The starting design is a 67-residue helical minibinder that sits against a SnoaL-like domain protein from Rosistilla oblonga. All structures and outcomes described here are computed predictions, and none has been tested by experiment.

Starting binder: RPFEFLISAFQSREEMERAVKLFRYARERGIFDPSDPDDRRSALAFADRLERAGLPDQAAILLRELE

Target: MSQFSDSPLLQKTREFVERVVNKGEFVEVMQDYFDDNEYVQIEGDGRTLNSKQEIIDFEVDALKSVTKYHGGTIGAIGVAQDDGNGNGVTMAEYSFSYDTTDGKTVVLEETQIAKWKNGKMVYNRYYFNPNA

Predicted structure:
């Protein structure tokens, strides 16, 4: 199962997490990687967001309250399926932290399961540590 | 204070231009409210930074969103 070192989707996943965790490009990756028409997201608390625009609006609203980004770490990254044509399933584990306008520091430790169609993410499921 | 990370985190011309696009998106979607004094103060601070960084055209675009 570790024979996916040449997976294009694995490479795209590495680029995605690098842009999020190390470059703070939270909205830009949604614009670039999420499918315009068929995107669904399930949050760690079970909430469902049913469009790309809905999640981007949510993220831009959240960024309004961020005062400082502390960076984070990239954990395990994997690919479960890759047909070579942009369809498959990937996973990524990462964490980051930031300060908010109310003076709190938020630490987020997540695992993302992504389903890809034609080179874009059409589904993301997030699992997170609720005690972070 | 609102959008403080967006205002302060980007240093390159390209990064600042992306930040302006995000401000405009926020305005279009009602997330940035030009009648809110805190939102206005943030936009004015960002416009001042853009001018100091040699991007007066981007600053003008942002300031037009306050009208």
């Amino acid at each position: 199962m570790s024979q996916f070192s040449d997976s294009p989707l694995l490479q795209k996943t590495r680029e995605f997490v690098e842009r999020v965790v190390n470059k703070g490009e939270f909205v830009e990756v949604m614009q670039d990687y999420f499918d315009d028409n068929e995107y669904v997201q399930i949050e760690g608390d079970g909430r469902t967001l049913n469009s790309k625009q809905e999640i981007i609006d949510f993220e831009v609203d959240a960024l309004k309250s961020v005062t400082k980004y502390h960076g984070g770490t990239i954990g395990a990254i994997g690919v479960a399926q890759d047909d070579g044509n942009g369809n498959g399933v990937t996973m990524a584990e990462y964490s980051f932290s930031y300060d908010t306008t109310d003076g709190k520091t938020v630490v987020l430790e997540e695992t993302q399961i992504a389903k890809w169609k034609n080179g874009k993410m059409v589904y993301n499921r997030y699992y997170f540590n609720p005690n972070a | 204070r609102p959008f403080e990370f967006l205002i302060s985190a980007f240093q390159s011309r390209e990064e600042m231009e992306r930040a302006v696009k995000l401000f405009r998106y926020a305005r279009e979607r009602g997330i940035f409210d030009p009648s809110d004094p805190d939102d206005r103060r943030s936009a004015l601070a960002f416009a001042d930074r853009l001018e100091r960084a040699g991007l007066p055209d981007q600053a003008a675009i942002l300031l037009r969103e306050l009208e």

Near the binder's N-terminus, P2 and F3 rest on target K64, E4 on target T67, and F5 on target L63, V66 and Y69. Binder F3 and F5 also form backbone hydrogen bonds with this stretch. From the binder's second helix, R18 pairs with target E25 and E28, and L22 meets target V27. Binder Y25, R29 and I31 gather around target D57, while binder D39 forms a salt bridge with target K64.

Every mutation is in the binder. Each variant is built on and compared with the incumbent, the best design so far.

What happens with E4->D, beside target T67, and I31->L, in a loop touching target D57, V60, D61 and K64?

Prediction: The variant scores far below the incumbent and cannot be placed reliably on the target. Both mutations preserve chemical character, so side-chain length or branching may matter at one or both sites.

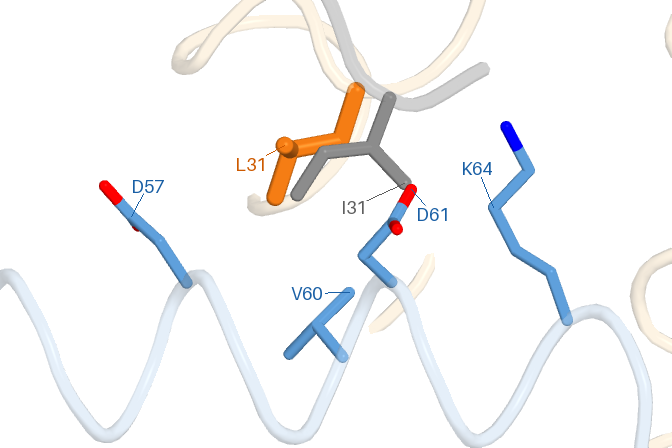
I31->L near target D57, V60, D61 and K64, with the old side chain gray, the new one orange and target residues blue. The close-ups each come from a single predicted structure, whose polar contacts are dashed; the discussion ignores those that don't recur across predictions.

Binder R1 grazes target T67 and T101, Y25 lies on target I56 and V60, and R29 pairs with target D57. What do R1->A, Y25->H and R29->P do?

Prediction: They are predicted to diminish binding greatly, leaving no dependable pose. Histidine offers less nonpolar surface, and proline removes a charge and can distort a helix; either could contribute.

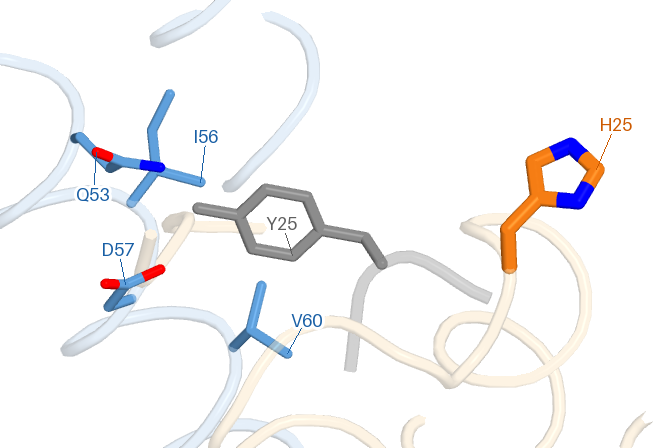
Y25->H, overlaid on the earlier pose, with target Q53, I56, D57 and V60.

How does the binder fare with R29->V and I31->P, both against target D57, plus D33->R at a loop position without steady target contact?

Prediction: It scores far below the incumbent, and its placement becomes uncertain. Valine cannot keep the salt bridge, and proline may reshape the loop whose backbone bonds to target K64.

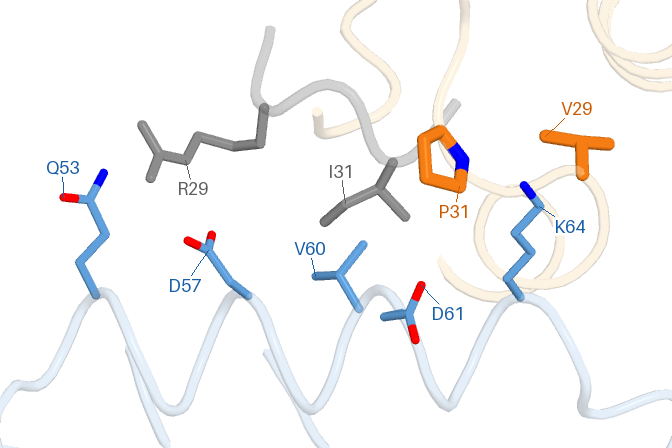
I31->P and R29->V, overlaid on the earlier pose, with target Q53, D57, V60, D61 and K64.

What follows from P2->W, E4->R and F5->D, in the segment lying along target L63, K64, V66, T67 and Y69?

Prediction: The set is predicted to destabilize the complex severely, and no clear pose emerges. Putting a charged aspartate against target L63 and V66 is a plausible cause, though it is not tested alone.

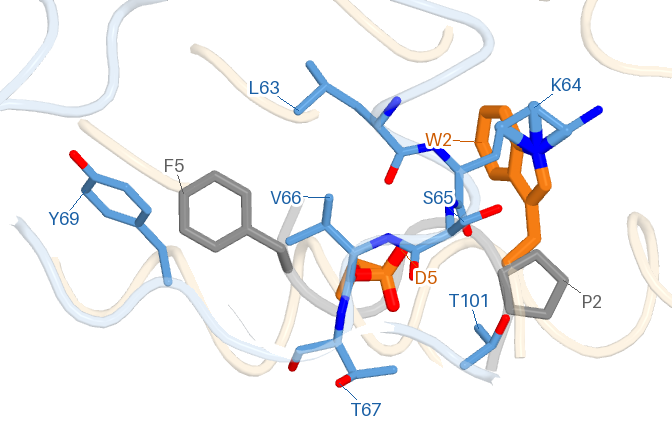
F5->D and P2->W with target residues including L63, K64, V66 and Y69.

Binder I7, F10 and E15, running from the first helix into the second, have no steady target contacts. What comes of I7->D, F10->Y and E15->Q?

Prediction: They are predicted to boost binding, and this variant becomes the incumbent. Binder Y10 hydrogen-bonds to target E28 and the backbone of target G24, while Q15 brushes target K23. Binder F3 adds packing against target V60 and L63, and F5 leaves target Y69 but gains a backbone bond to target T67. The tyrosine hydroxyl probably suits this polar patch, although the credit belongs to the set.

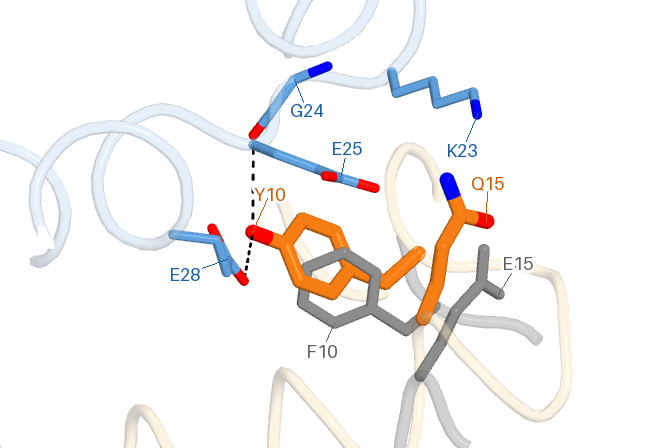
F10->Y and E15->Q with target K23, G24, E25 and E28.

Target K64 touches binder P2 and forms a salt bridge with binder D39. What about P2->V with D39->E?

Prediction: The pair scores below the incumbent. Both contacts survive, but binder F5 loses its hold on target T67 and Y10 its bond to target G24. The longer acid may nudge the binder out of position.

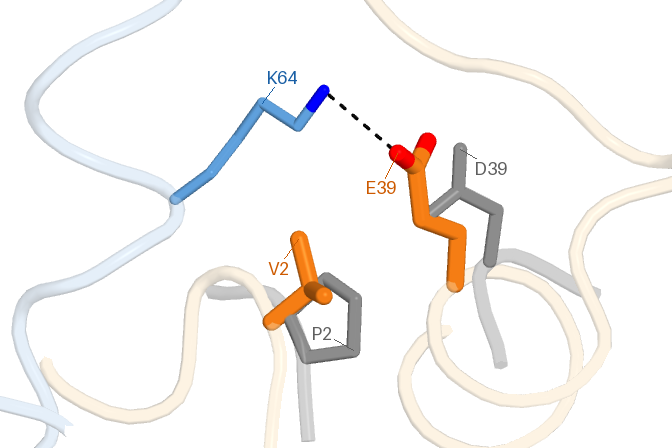
P2->V and D39->E with target K64.

What is the effect of R1->E, at the terminus grazing target K64, and L44->R, off the interface in the third helix?

Prediction: They are predicted to diminish binding sharply. Binder E1 still grazes target K64 and F5 regains target Y69, but binder P2, F5 and R29 lose packing on target K64, T67 and D57, respectively. Replacing a helical leucine with a charge may disturb the binder's own fold.

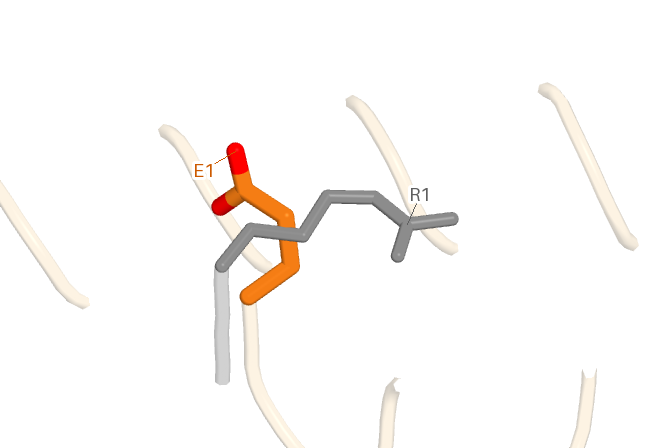
R1->E, with no target residue near enough to draw.

Binder F5 covers target L63 and V66 through K68, while R18 and R29 pair with target E25 and D57. Where do F5->I, R18->H and R29->Y lead?

Prediction: This variant scores far below the incumbent, with no trustworthy pose. It gives up an aromatic ring and two positive charges facing acids, and any of those losses could matter.

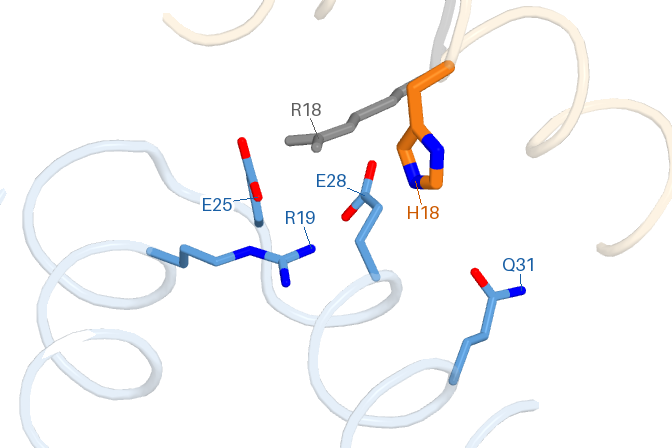
R18->H, overlaid on the earlier pose, with target R19, E25, E28 and Q31.

What if A9->K, at the edge of target Y69, joins R18->K, facing target E25 and E28, and Y25->R, over target I56 and V60?

Prediction: The combination is predicted to destabilize the complex greatly, and the binder's position is unresolved. R18->K keeps its charge, but the other mutations bring new charges toward largely nonpolar side chains, probably a poor match.

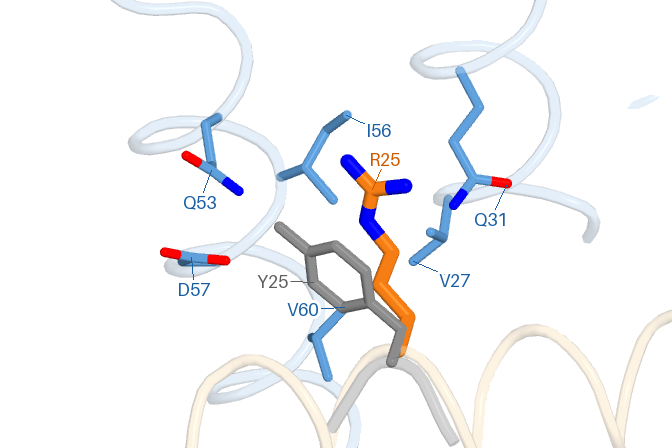
Y25->R, overlaid on the earlier pose, with target residues including I56, D57 and V60.

Neither F46 in the binder's third helix nor E65 in its fourth steadily touches the target. How do F46->Y and E65->L fare?

Prediction: The variant scores above the incumbent and replaces it. Both new residues stay off the interface, while binder F5 gains contact with target F26. An effect through the binder's fold is possible, but the contacts do not establish a cause.

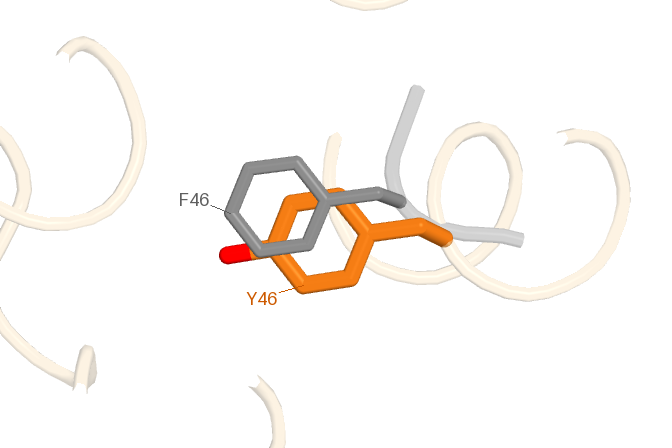
F46->Y, with no target residue close enough to show.

What results from R1->E, skimming target K64 and T101, P2->V, against target K64, and E51->R, off the interface in the third helix?

Prediction: The trio is predicted to diminish binding. Binder E1 and V2 stay by target K64, and Y10 and Q15 gain contacts around target E25. However, binder F5 loses packing on target F26 and T67, and Y10 its bond to target G24. These mixed changes single out no mutation.

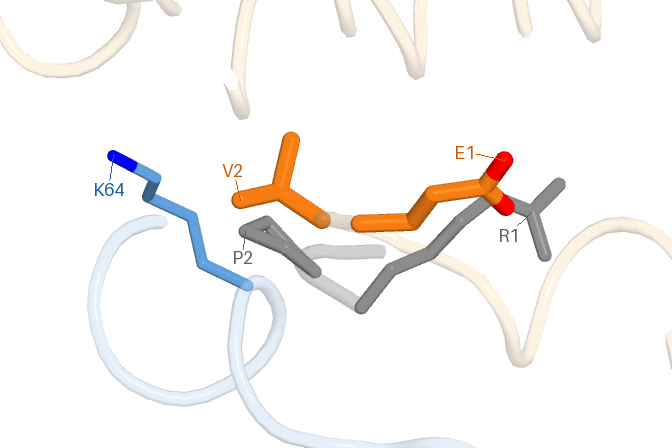
P2->V and R1->E with target K64.

Binder L22, Y25 and I31 surround target V60, and Y25 hydrogen-bonds to target Q53 and D57. What do L22->M, Y25->F and I31->V bring?

Prediction: The result scores far below the incumbent and has no reliable pose. Phenylalanine lacks the bonding hydroxyl and the other two mutations alter shape, suggesting that this patch needs more than nonpolar character.

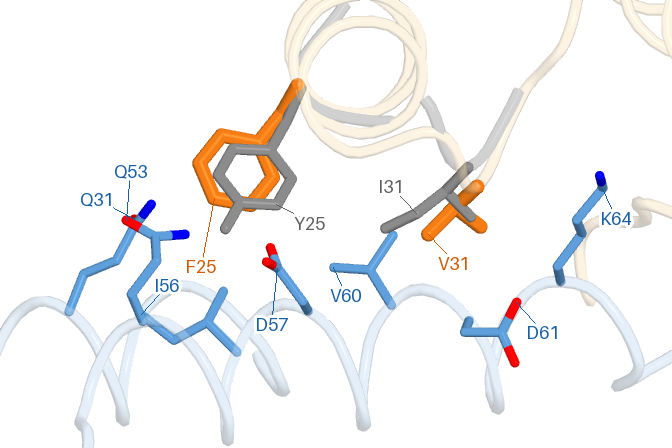
Y25->F and I31->V, overlaid on the earlier pose, with target residues including Q53, D57 and V60.

How does the complex respond to Y10->F, where tyrosine bonds to the backbone of target G24, with R13->P and K21->E, both off the interface in the second helix?

Prediction: The mutations are predicted to destabilize it greatly. The pose shifts, binder F10 only skims target K23, G24 and E28, and F5 loses target F26 and its backbone bond to target T67. The missing hydroxyl may contribute, as may the proline or the reversed charge.

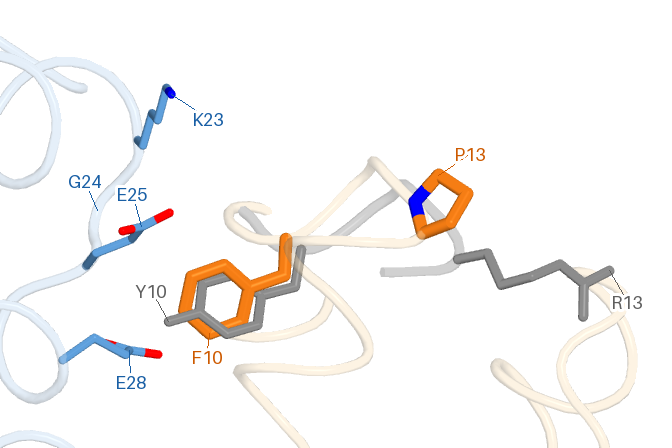
Y10->F and R13->P with target K23, G24, E25 and E28.

What about E4->M, beside target T67, together with R29->N and I31->D, where both old residues touch target D57?

Prediction: They are predicted to diminish binding severely, and the binder finds no definite position. A likely reason is that they remove a salt bridge and place an acid beside target D57 and D61.

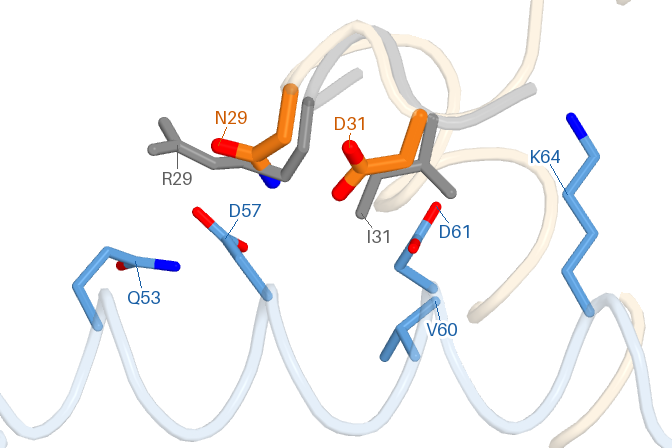
I31->D and R29->N, overlaid on the earlier pose, with target Q53, D57, V60, D61 and K64.

Binder R1 skims target K64 and T101, P2 rests on target K64, and I61 in the fourth helix has no steady target contact. What follows from R1->E, P2->V and I61->E?

Prediction: These are predicted to stabilize the complex, and all three pass into a new incumbent. Binder E1 and V2 remain by target K64. Binder S8 bonds to the backbone of target Y69, A9 settles against that residue, and Y10 trades its bond to target G24 for packing on target E25. Binder F5 loses packing on target T67 and K68.

The same terminal pair scores below the same incumbent when joined by E51->R, so the third mutation makes the difference. Neither binder position 51 nor 61 steadily touches the target, and whether I61->E helps, E51->R hurts, or both, is unresolved.

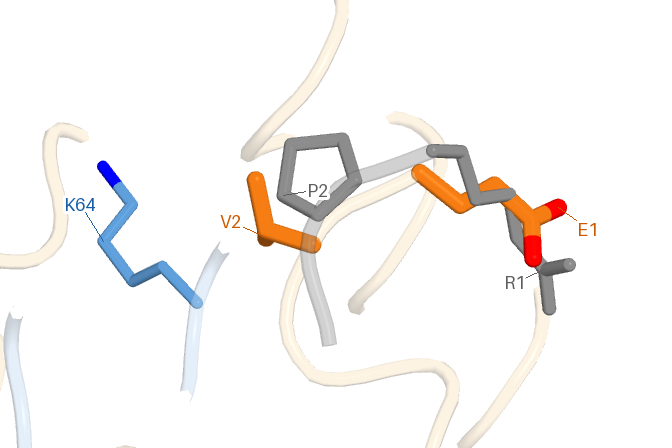
P2->V and R1->E beside target K64.

What does D39->E, at the salt bridge to target K64, do alongside E51->R and A53->S, both off the interface in the third helix?

Prediction: The variant scores below the incumbent. Binder E39 hardly reaches target K64 and F5 loses its backbone bond to target V66, although E1 and V2 gain contacts. Both variants carrying D39->E fall short, hinting that the shorter acid fits better.

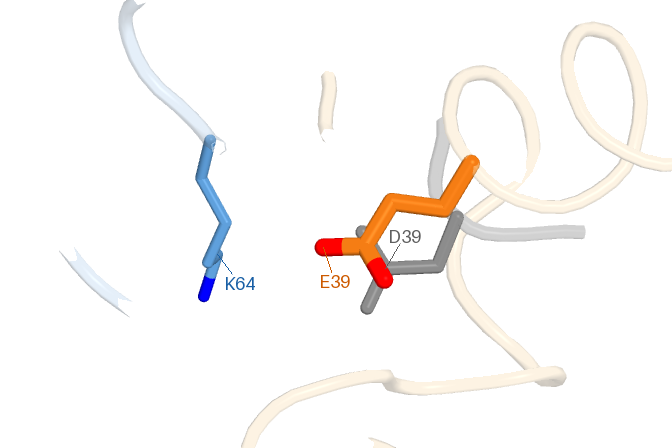
D39->E with target K64.

Binder E17, in the second helix, and F32, in the following loop, lack steady target contacts. What comes of E17->K and F32->L?

Prediction: Predicted binding is essentially unchanged, and the incumbent stays. Neither new residue engages the target, which may explain the tolerance.

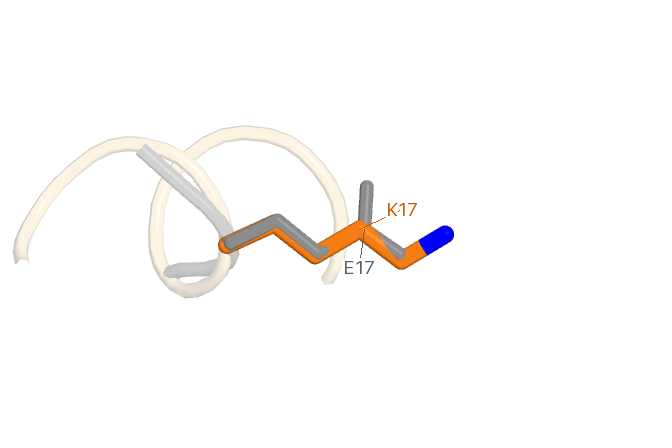
E17->K, with no target residue near enough to draw.

How do R13->P and L44->R fare, at helical positions with no steady target contact?

Prediction: Together they are predicted to destabilize the complex. Neither gains a contact. Binder S8 and A9 let go of target Y69, while F5 and Y10 revert to earlier contacts. Each mutation also appears in another losing variant, so an indirect cost through the fold is plausible.

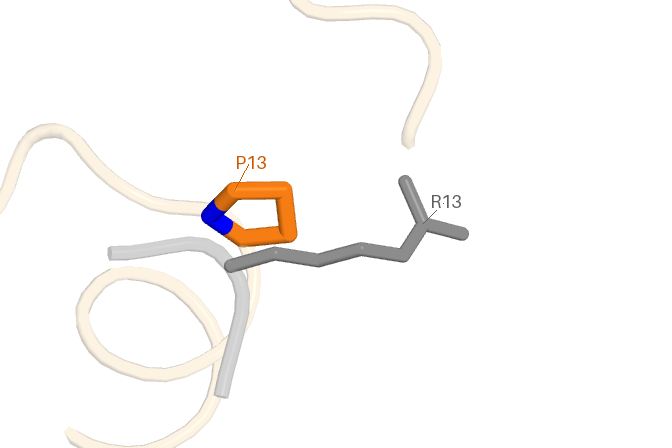
R13->P, with no target residue close enough to show.

Binder A9 rests on target Y69, and Y25 covers target I56 and V60 while bonding to target D57. What happens with A9->R and Y25->R?

Prediction: The pair scores far below the incumbent, without a credible pose. Arginine may crowd the space that alanine fills, and it is probably a poor substitute for the tyrosine ring despite the nearby acid.

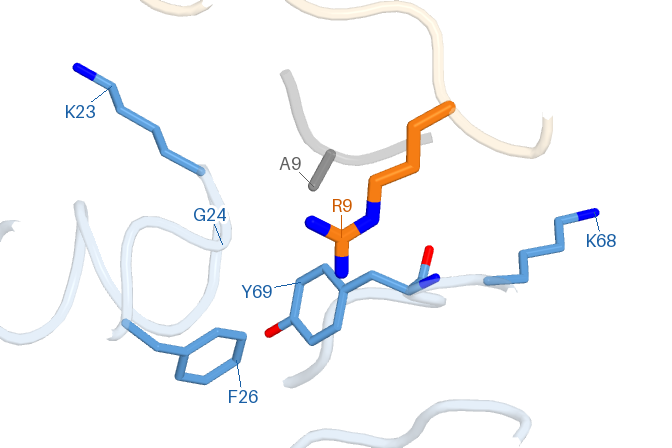
A9->R, overlaid on the earlier pose, with target K23, G24, F26, K68 and Y69.

The best design overall carries R1->E, P2->V, I7->D, F10->Y, E15->Q, F46->Y, I61->E and E65->L. It scores far above the starting design, and its interface is predicted with confidence.

Final binder: EVFEFLDSAYQSREQMERAVKLFRYARERGIFDPSDPDDRRSALAYADRLERAGLPDQAAELLRLLE

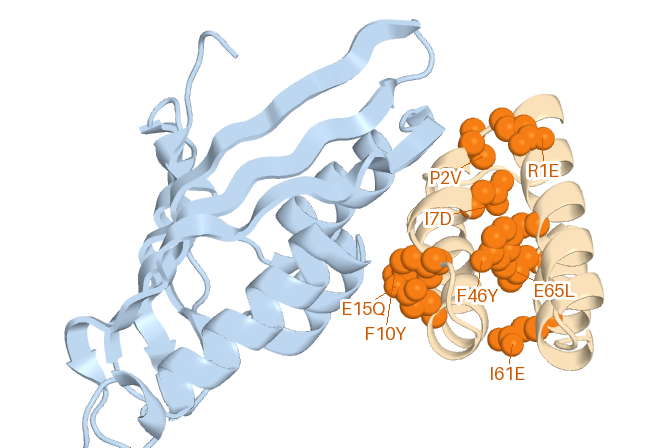
The whole final complex, with the target pale blue, the binder pale orange and side chains that differ from the start as orange spheres.

Against this target, the predictions favor a binder that combines closely fitted nonpolar packing with matched polar partners. Aromatic binder F3 and F5 cover target V60, L63 and V66, while their backbones bond to target K64, V66 and T67. Binder L22, Y25 and I31 enclose target V60, with the tyrosine also bonding to target D57. Around them, the favored charges are binder R18 facing target E25 and E28, R29 facing target D57, and the short acid D39 facing target K64. Hydrogen-bonding binder Y10 and Q15 suit the target stretch from K23 to E28, and small S8 and A9 fit beside target Y69.

The predictions disfavor charges at binder positions 5, 25 and 31, prolines in the second helix or at position 31, and arginine at 44 or 51. Every variant altering binder E4, F5, R18, Y25, R29 or I31 scores far below its incumbent, even with conservative replacements, although grouped mutations leave individual blame uncertain. The predicted gains come from keeping that core while changing its rim and positions away from the interface.